Student: The target is an Amphi-Trp domain-containing protein from Halobacteria, possibly a single domain of it: MTTRIERSFRGISERLVVRYLTNLGGERIAKDTVEGEDWTATFSSETVAIGPSLTLTEVTIVFEEEGESEGKDEGESGETNSDTDDSLESLVDKFAQKAMRAGG

The starting binder is a nanobody, numbered sequentially along its chain rather than by an antibody scheme: QVKLQQSGGGLVQPGGSLRLSCAASESLSSRNIMGWYRQAPGNQRELVATIDSDGDPFYADSVKGRFTISRDNAKNTVYLQMNNLEPGDTAVYYCNLHERFEYAPSTRYWGQGTQVTVSS

The predicted pose of the binder on its target:
């Protein structure tokens, strides 16, 4: 089954990406990484020239499910795994909805 | 299975300095993030600083300019230099490792924690 999803969005900034992912339950844990309870999102951006003096930012995000640790992973996130939060596709759809409205 | 060995910590006066270390027991994946979280009594665990495998650091706003994170990839060890410590920095500090793999889900590991106490 799908444990990794990659999407690209134009016309938004990394700051907005972090804001949207934080609103979806994430916390920024590195310059390019936001971590949710059962997911991780890693993002990068590129400036794309679309004309002589015109550029857009394209942000690429890799969403990944967090795997089971070989150590203990019980008792910490038991109340936080709702059915809607367990689906990586659902997370990506919610994010994309926000990103499409913001960037056009 | 990776184990994280923490060292450092202790009691210090306000304005003082401490250095924390955390060593991973094995070689790490090429894409990993190591760092420190802290938890004071009655509070949630919060991020302090992280550093990725390329050496790019990330800091919580509350510690910017006072704390410096660094790593030695040859030793799989991360260091946190804590300067100008304040009573609000008092907490148990936990080392964290987030490993990513190309064809497997990511994994997270936690150290056992070390107490840092800033008291006059």
């Amino acid at each position: 089954m799908t444990t990794r999803i990659e999407r690209s969005f134009r016309g938004i900034s990394e700051r907005l990406v972090v804001r949207y992912l934080t609103n979806l339950g994430g916390e920024r844990i590195a310059k390019d990484t936001v971590e949710g309870e059962d997911w991780t999102a890693t993002f990068s951006s590129e400036t794309v020239a679309i004309g002589p003096s015109l550029t857009l930012t394209e942000v690429t995000i890799v969403f990944e499910e967090e795997g089971e640790s070989e150590g203990k992973d019980e008792g910490e996130s038991g109340e936080t795994n709702s059915d809607t939060d367990d689906s990586l596709e659902s997370l990506v759809d919610k994010f994309a909805q926000k990103a499409m409205r913001a960037g056009g | 299975q990776v184990k994280l060995q923490q060292s450092g910590g202790g009691l210090v006066q306000p304005g003082g300095s401490l250095r924390l270390s955390c060593a991973a027991s094995e070689s790490l994946s090429s894409r990993n993030i190591m760092g420190w979280y802290r938890q004071a009594p009655g509070n949630q665990r919060e991020l302090v600083a992280t550093i990725d495998s390329d050496g790019d650091p990330f800091y919580a706003d509350s510690v910017k300019g006072r704390f410096t994170i660094s790593r030695d990839n040859a030793k799989n060890t991360v260091y946190l230099q804590m300067n100008n410590l304040e009573p609000g920095d008092t907490a148990v500090y936990y080392c964290n490792l987030h490993e990513r793999f190309e064809y497997a889900p990511s994994t997270r590991y936690w150290g056992q924690g070390t107490q840092v106490t800033v008291s006059s």

Where does it sit?

Tutor: On target strands carrying Arg28, Ile29, Ala30, Thr33, Glu35, Thr40, Thr42 and Glu64, and on loops around Asp32 and Glu66. The binder's CDR1, CDR2 and framework Leu47 gather around the target's Ile29, while CDR3 faces the glutamates. All structures and binding effects here come from computation, not measurement. Each step mutates the binder and is compared with the template, the best design so far.

Student: The first step combines Ile33Leu in CDR1 with Arg100Leu and Phe101Arg in CDR3. What do the old residues touch?

Tutor: Ile33 rests on the target's Ile29, Ala30 and Thr33. Arg100 hydrogen-bonds to Thr42 and forms a salt bridge with Glu64, which Phe101 only grazes. Computed binding stays about level, so the template is kept. The variant has no reliable pose, and the mutations could be masking one another's effects.

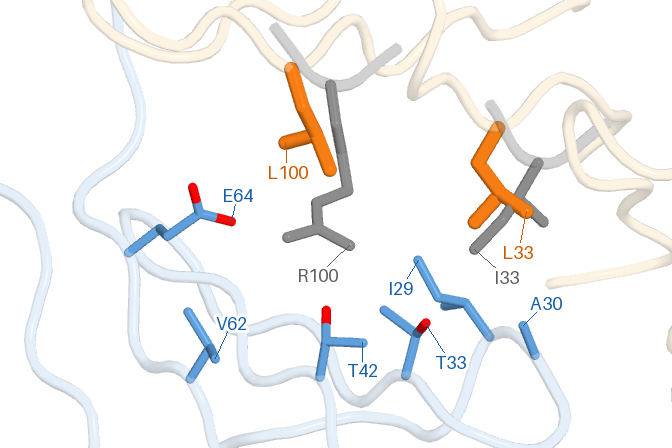
Ile33Leu and Arg100Leu near the target's Ile29, Ala30, Thr33, Thr42 and Glu64, with old side chains gray, new ones orange and target residues blue. Dashes in these pictures mark polar contacts in a single prediction; the text counts only contacts that most of the models share.

Student: What about Ile33Val alone, at that contact with Ile29, Ala30 and Thr33?

Tutor: It is predicted to bind more weakly. Its placement is uncertain, but valine is one carbon shorter and may cover that patch less fully.

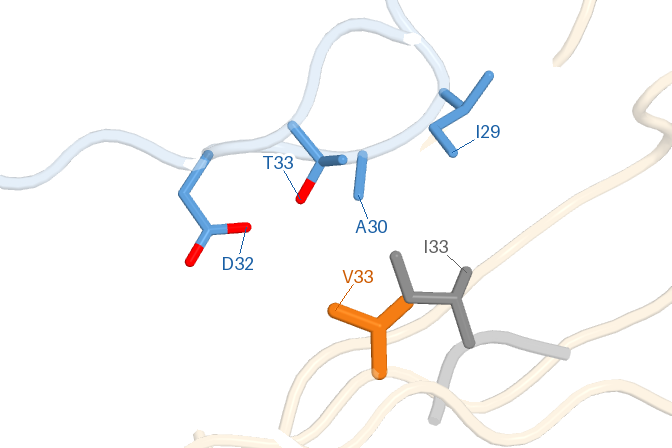
Ile33Val beside the target's Ile29, Ala30, Asp32 and Thr33.

Student: And Thr50Val in CDR2?

Tutor: Thr50 lies against the target's Ile29 and hydrogen-bonds to its backbone. Computed binding goes down, with no dependable pose. Valine has nearly threonine's shape but a methyl in place of the hydroxyl, which suggests that the hydrogen bond matters.

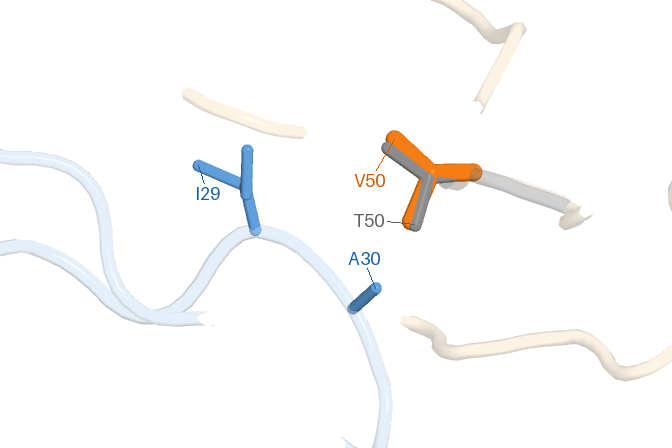
Thr50Val overlaid on the template's pose, with the target's Ile29 and Ala30.

Student: What if Thr50Lys replaces that same contact with Ile29?

Tutor: The mutation is predicted to impair binding, and the pose is unresolved. Lysine can donate hydrogen bonds, but its charged tip probably extends too far to serve where the short threonine does.

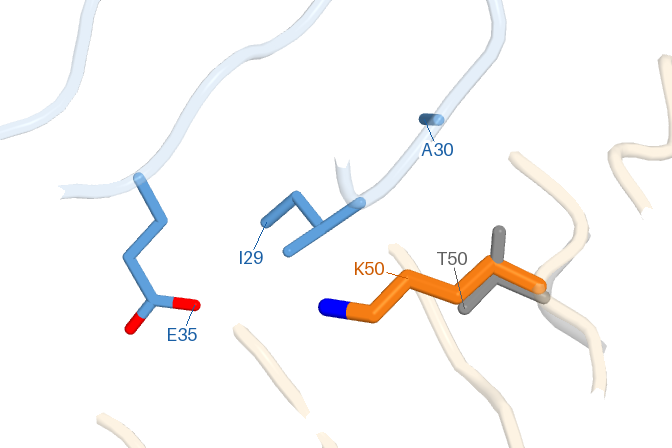
Thr50Lys overlaid on the template's pose, with the target's Ile29, Ala30 and Glu35.

Student: How does Thr50Val fare together with Phe58Trp in CDR2 and Arg108Asn in CDR3?

Tutor: Besides Thr50's bond, this alters Phe58, which lies over the target's Arg28, Ile29 and Ala30, and Arg108, which forms salt bridges with Glu35 and Glu66. The variant is predicted to bind more weakly and cannot be placed with confidence. Losing a positive charge may hurt, but Thr50Val could account for the drop by itself.

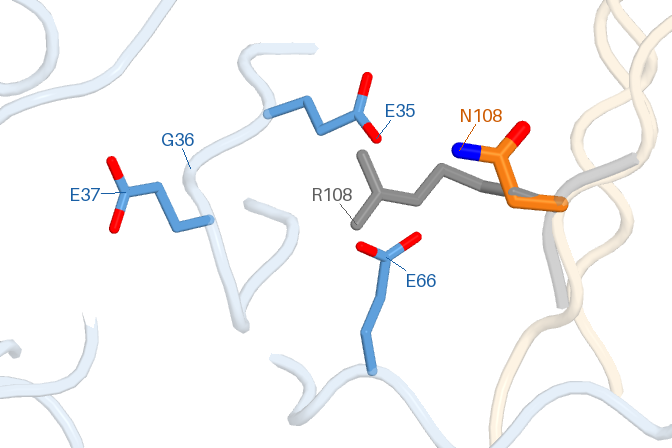
Arg108Asn overlaid on the template's pose, with the target's Glu35, Glu37 and Glu66.

Student: What does Pro105Ser do in CDR3?

Tutor: Pro105 just brushes the target's Glu65 and Gly67. Computed binding is essentially unchanged, and the template stays. The new pose is uncertain, though so light a contact probably leaves little to lose.

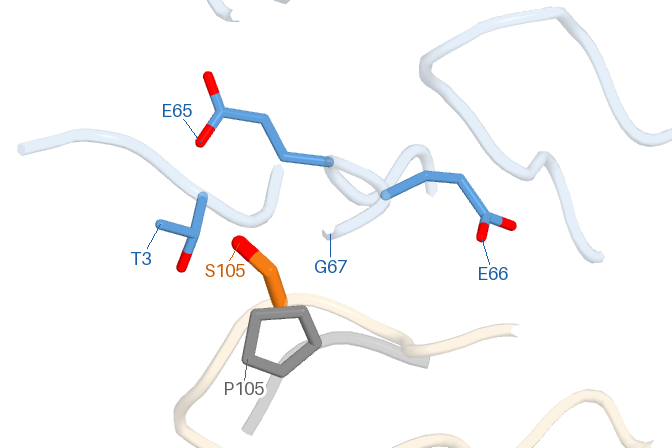
Pro105Ser near the target's Glu65, Glu66 and Gly67.

Student: And Thr50Leu, where threonine meets Ile29 and its backbone?

Tutor: Computed binding goes down, again without a trustworthy pose. A larger hydrophobic side chain apparently cannot make up for the missing hydroxyl.

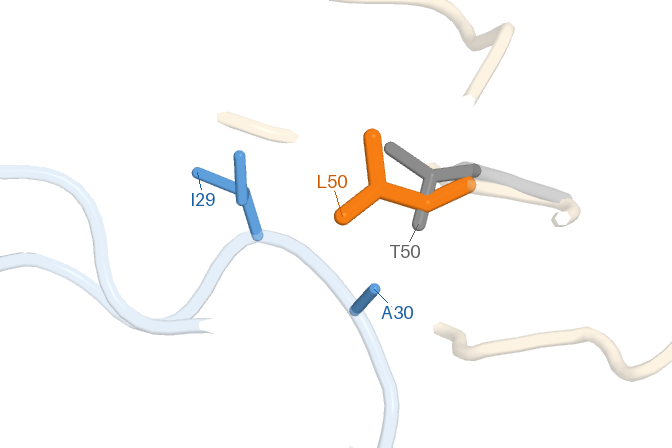
Thr50Leu overlaid on the template's pose, with the target's Ile29 and Ala30.

Student: What happens with Asp52Asn in CDR2?

Tutor: Asp52 sits close to the target's Asp32, placing negative charges side by side. The mutation is predicted to improve binding, and this becomes the template. Asn52 hydrogen-bonds to Asp32, so a neutral amide of similar size seems to turn repulsion into attraction. Elsewhere, the binder's Arg100 shifts its packing from Thr42 to Thr40, and Ser106 loses a backbone hydrogen bond to Gly67.

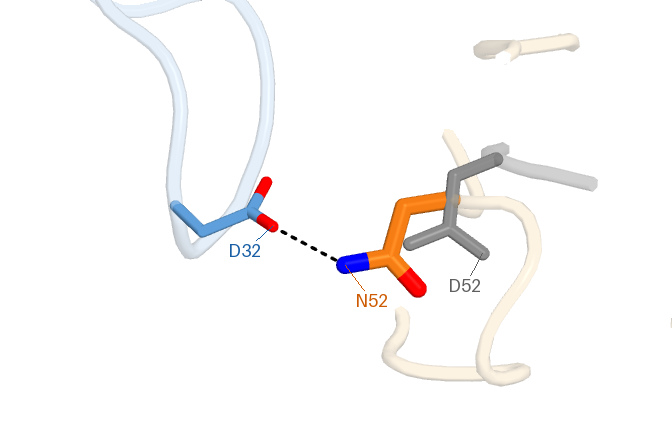
Asp52Asn beside the target's Asp32.

Student: What about Leu28Ile in CDR1, Phe58Tyr in CDR2 and His98Lys in CDR3 together?

Tutor: The binder's Leu28 has no lasting contact with the target. Phe58 now covers the target's Arg28 through Lys31, and His98 hydrogen-bonds to Glu66. This design is predicted to bind much more tightly, and all three mutations join Asn52 in the template.

Lys98 forms salt bridges with Glu35 and Glu66 and a hydrogen bond to Thr40. Tyr58 keeps Arg28, Ala30 and Lys31 but leaves Ile29, and the binder's Ile28 still makes no steady contact. Replacing a mostly neutral histidine with a full positive charge among glutamates is a plausible explanation, but no variant separates the mutations.

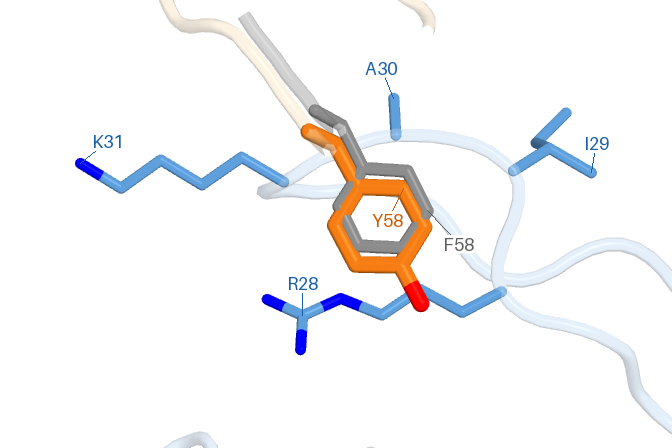
Phe58Tyr with the target's Arg28, Ile29, Ala30 and Lys31.

Student: What does Pro105Lys do on this template?

Tutor: Pro105 makes only glancing contact with the target's Gly67. Computed binding hardly moves, so proline stays. Lys105 leans on Gly67 but forms no salt bridge, suggesting that added charge needs a well-placed partner to help.

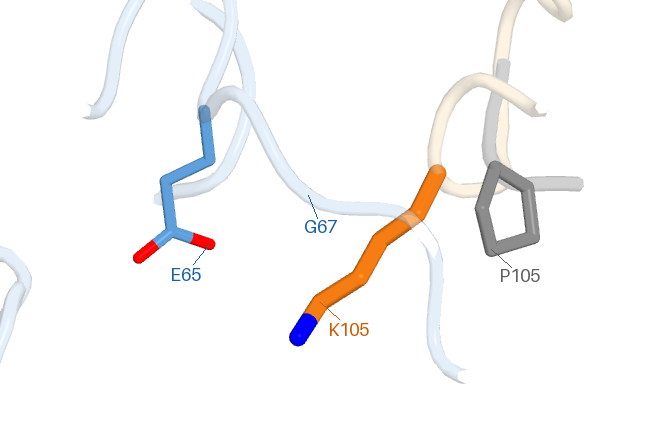
Pro105Lys near the target's Glu65 and Gly67.

Student: And Ile33Leu with Thr50Ile and Tyr58Arg?

Tutor: All three old residues meet the target's stretch from Arg28 to Thr33: Ile33 and Tyr58 through packing, Thr50 also through its bond to the Ile29 backbone. Computed binding goes down sharply, and the nanobody takes a different pose. Leu33 now rests on Glu66, Ile50 grazes Glu64, and Arg58 contacts Thr42 and Val62 while forming a salt bridge with Glu64. The original grip is probably disrupted, and the new contacts do not appear to compensate.

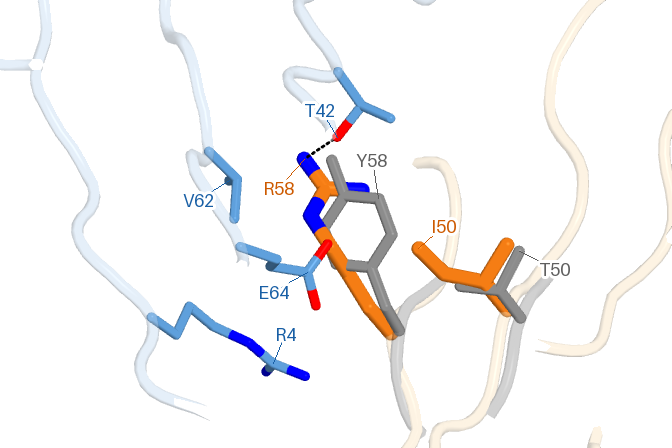
Tyr58Arg and Thr50Ile with the old binder overlaid on the new pose, near the target's Arg4, Thr42, Val62 and Glu64.

Student: How about Thr50Val, Tyr58Val and Arg100Met?

Tutor: Thr50 holds the Ile29 backbone, Tyr58 covers Arg28, Ala30 and Lys31, and Arg100 touches Thr40, hydrogen-bonds to Thr42 and pairs with Glu64. The variant is predicted to bind far more weakly, and no clear pose emerges. A hydroxyl, an aromatic ring and a charge disappear together, so their shares of the loss are unknown.

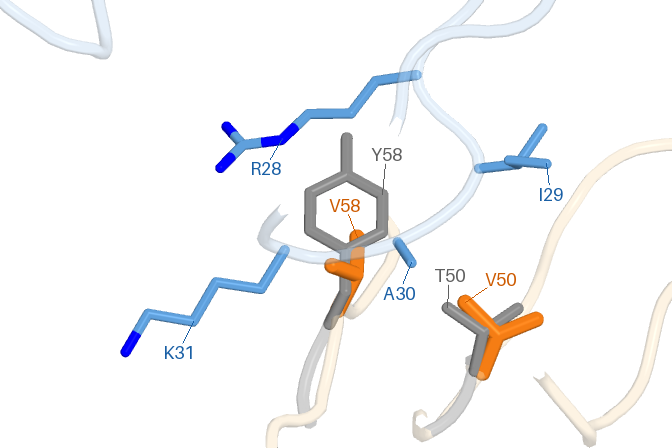
Tyr58Val and Thr50Val overlaid on the template's pose, with the target's Arg28, Ile29, Ala30 and Lys31.

Student: What comes of Thr50Met with Arg100Thr and Arg108Thr?

Tutor: Alongside Thr50's bond to Ile29, the template has Arg100 paired with Glu64 and Arg108 with Glu35. The combination is predicted to impair binding severely, with no reliable pose. Threonine cannot form those salt bridges, but with position 50 also changed, the loss cannot be assigned to the arginines.

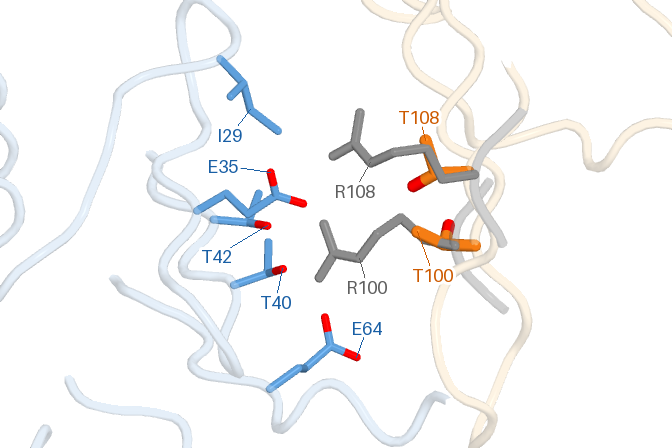
Arg100Thr and Arg108Thr overlaid on the template's pose, with the target's Glu35, Thr40, Thr42 and Glu64.

Student: And Thr50Ile by itself, at that contact with Ile29?

Tutor: Computed binding goes down steeply, and the pose is uncertain. Isoleucine keeps threonine's branching but adds bulk and lacks the hydroxyl. Taken with valine, leucine and lysine, this suggests the position needs a short side chain that can hydrogen-bond to the target's backbone.

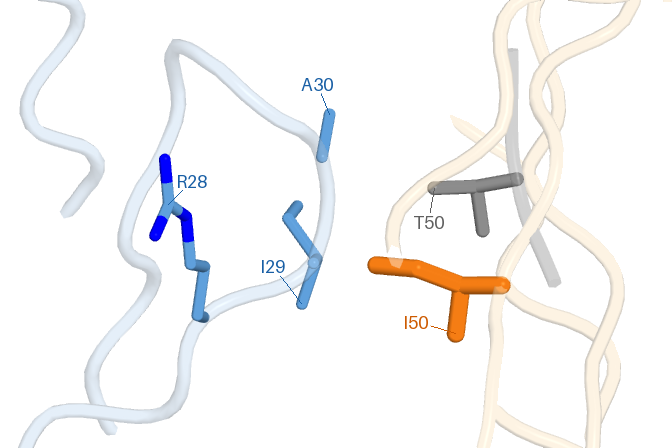
Thr50Ile with the target's Arg28, Ile29 and Ala30.

Student: What does Phe101Val do in CDR3?

Tutor: In this template, Phe101 has no consistent contact with the target. The variant is predicted to bind more tightly and becomes the template. Val101 has no consistent contact either, so direct interactions do not explain the result. Neighboring Arg100 gains packing on Glu64 and a salt bridge with Glu66 while losing its hydrogen bond to Thr42, and Tyr58 reaches Ile29. The smaller residue may let the loop settle differently.

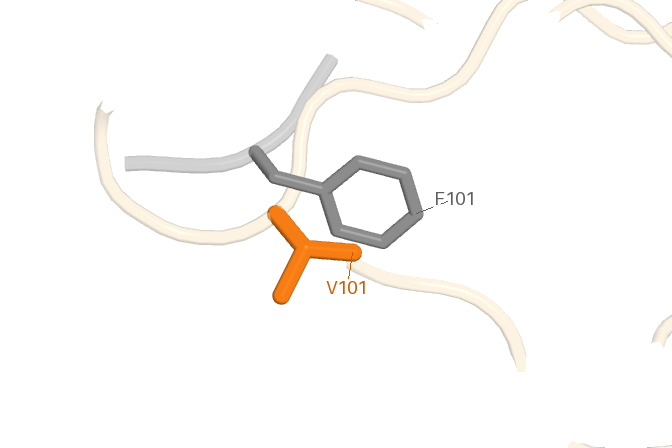
Phe101Val, with no target residue close enough to be drawn.

Student: And Asp56Glu in CDR2?

Tutor: Asp56 rests against the target's Lys31. Computed binding is about the same, and aspartate is retained. Glu56 keeps that contact but brings its negative charge near Asp32, which may offset any benefit of its longer reach.

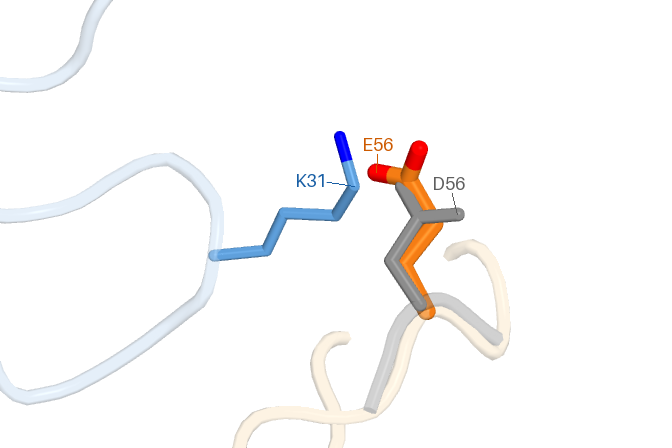
Asp56Glu beside the target's Lys31.

Student: Which design comes out best overall?

Tutor: The one carrying Leu28Ile, Asp52Asn, Phe58Tyr, His98Lys and Phe101Val. It is predicted to bind much more tightly than the start, with a confidently modelled interface.

Its sequence is: QVKLQQSGGGLVQPGGSLRLSCAASESISSRNIMGWYRQAPGNQRELVATINSDGDPYYADSVKGRFTISRDNAKNTVYLQMNNLEPGDTAVYYCNLKERVEYAPSTRYWGQGTQVTVSS

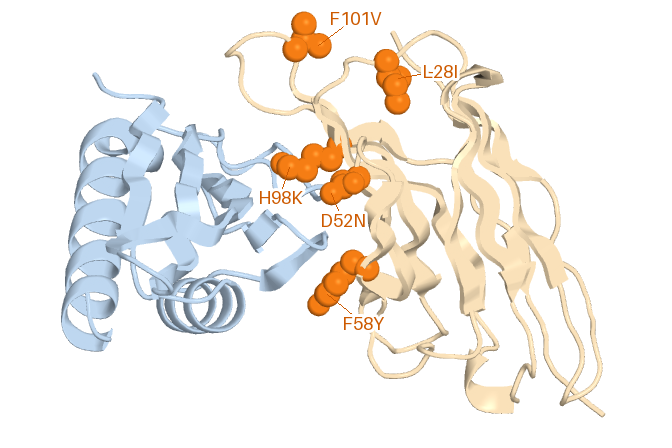
The final complex, with the target pale blue, the binder pale orange and side chains that differ from the start as orange spheres.

Student: What does this target want from a binder?

Tutor: Around the target's Ile29, the predictions favor close packing and a precise hydrogen bond. The binder's Thr50 bonds to the backbone there, surrounded by hydrophobic Ile33 and Leu47 and by aromatic Tyr58, which spans Arg28 to Lys31. Opposite the target's Asp32, they favor a neutral hydrogen-bond donor such as Asn52.

At the acidic patch, they favor long, positive side chains: the binder's Lys98 pairs with Glu35 and Glu66, Arg100 with Glu64 and Glu66, Arg108 with Glu35, and Arg31 with Glu64. Their individual contributions are not isolated, and one variant lacking Arg100 holds level. In support, the binder's Ser106 hydrogen-bonds to Glu66 and Tyr103 rests on Arg4. Valine is preferred to phenylalanine at position 101, while positions 56 and 105 tolerate the substitutions tried.

Above all, the predictions argue against replacing Thr50 with a hydrophobic or long side chain. They also disfavor shortening Ile33 and leaving a negative charge at position 52, beside the target's Asp32.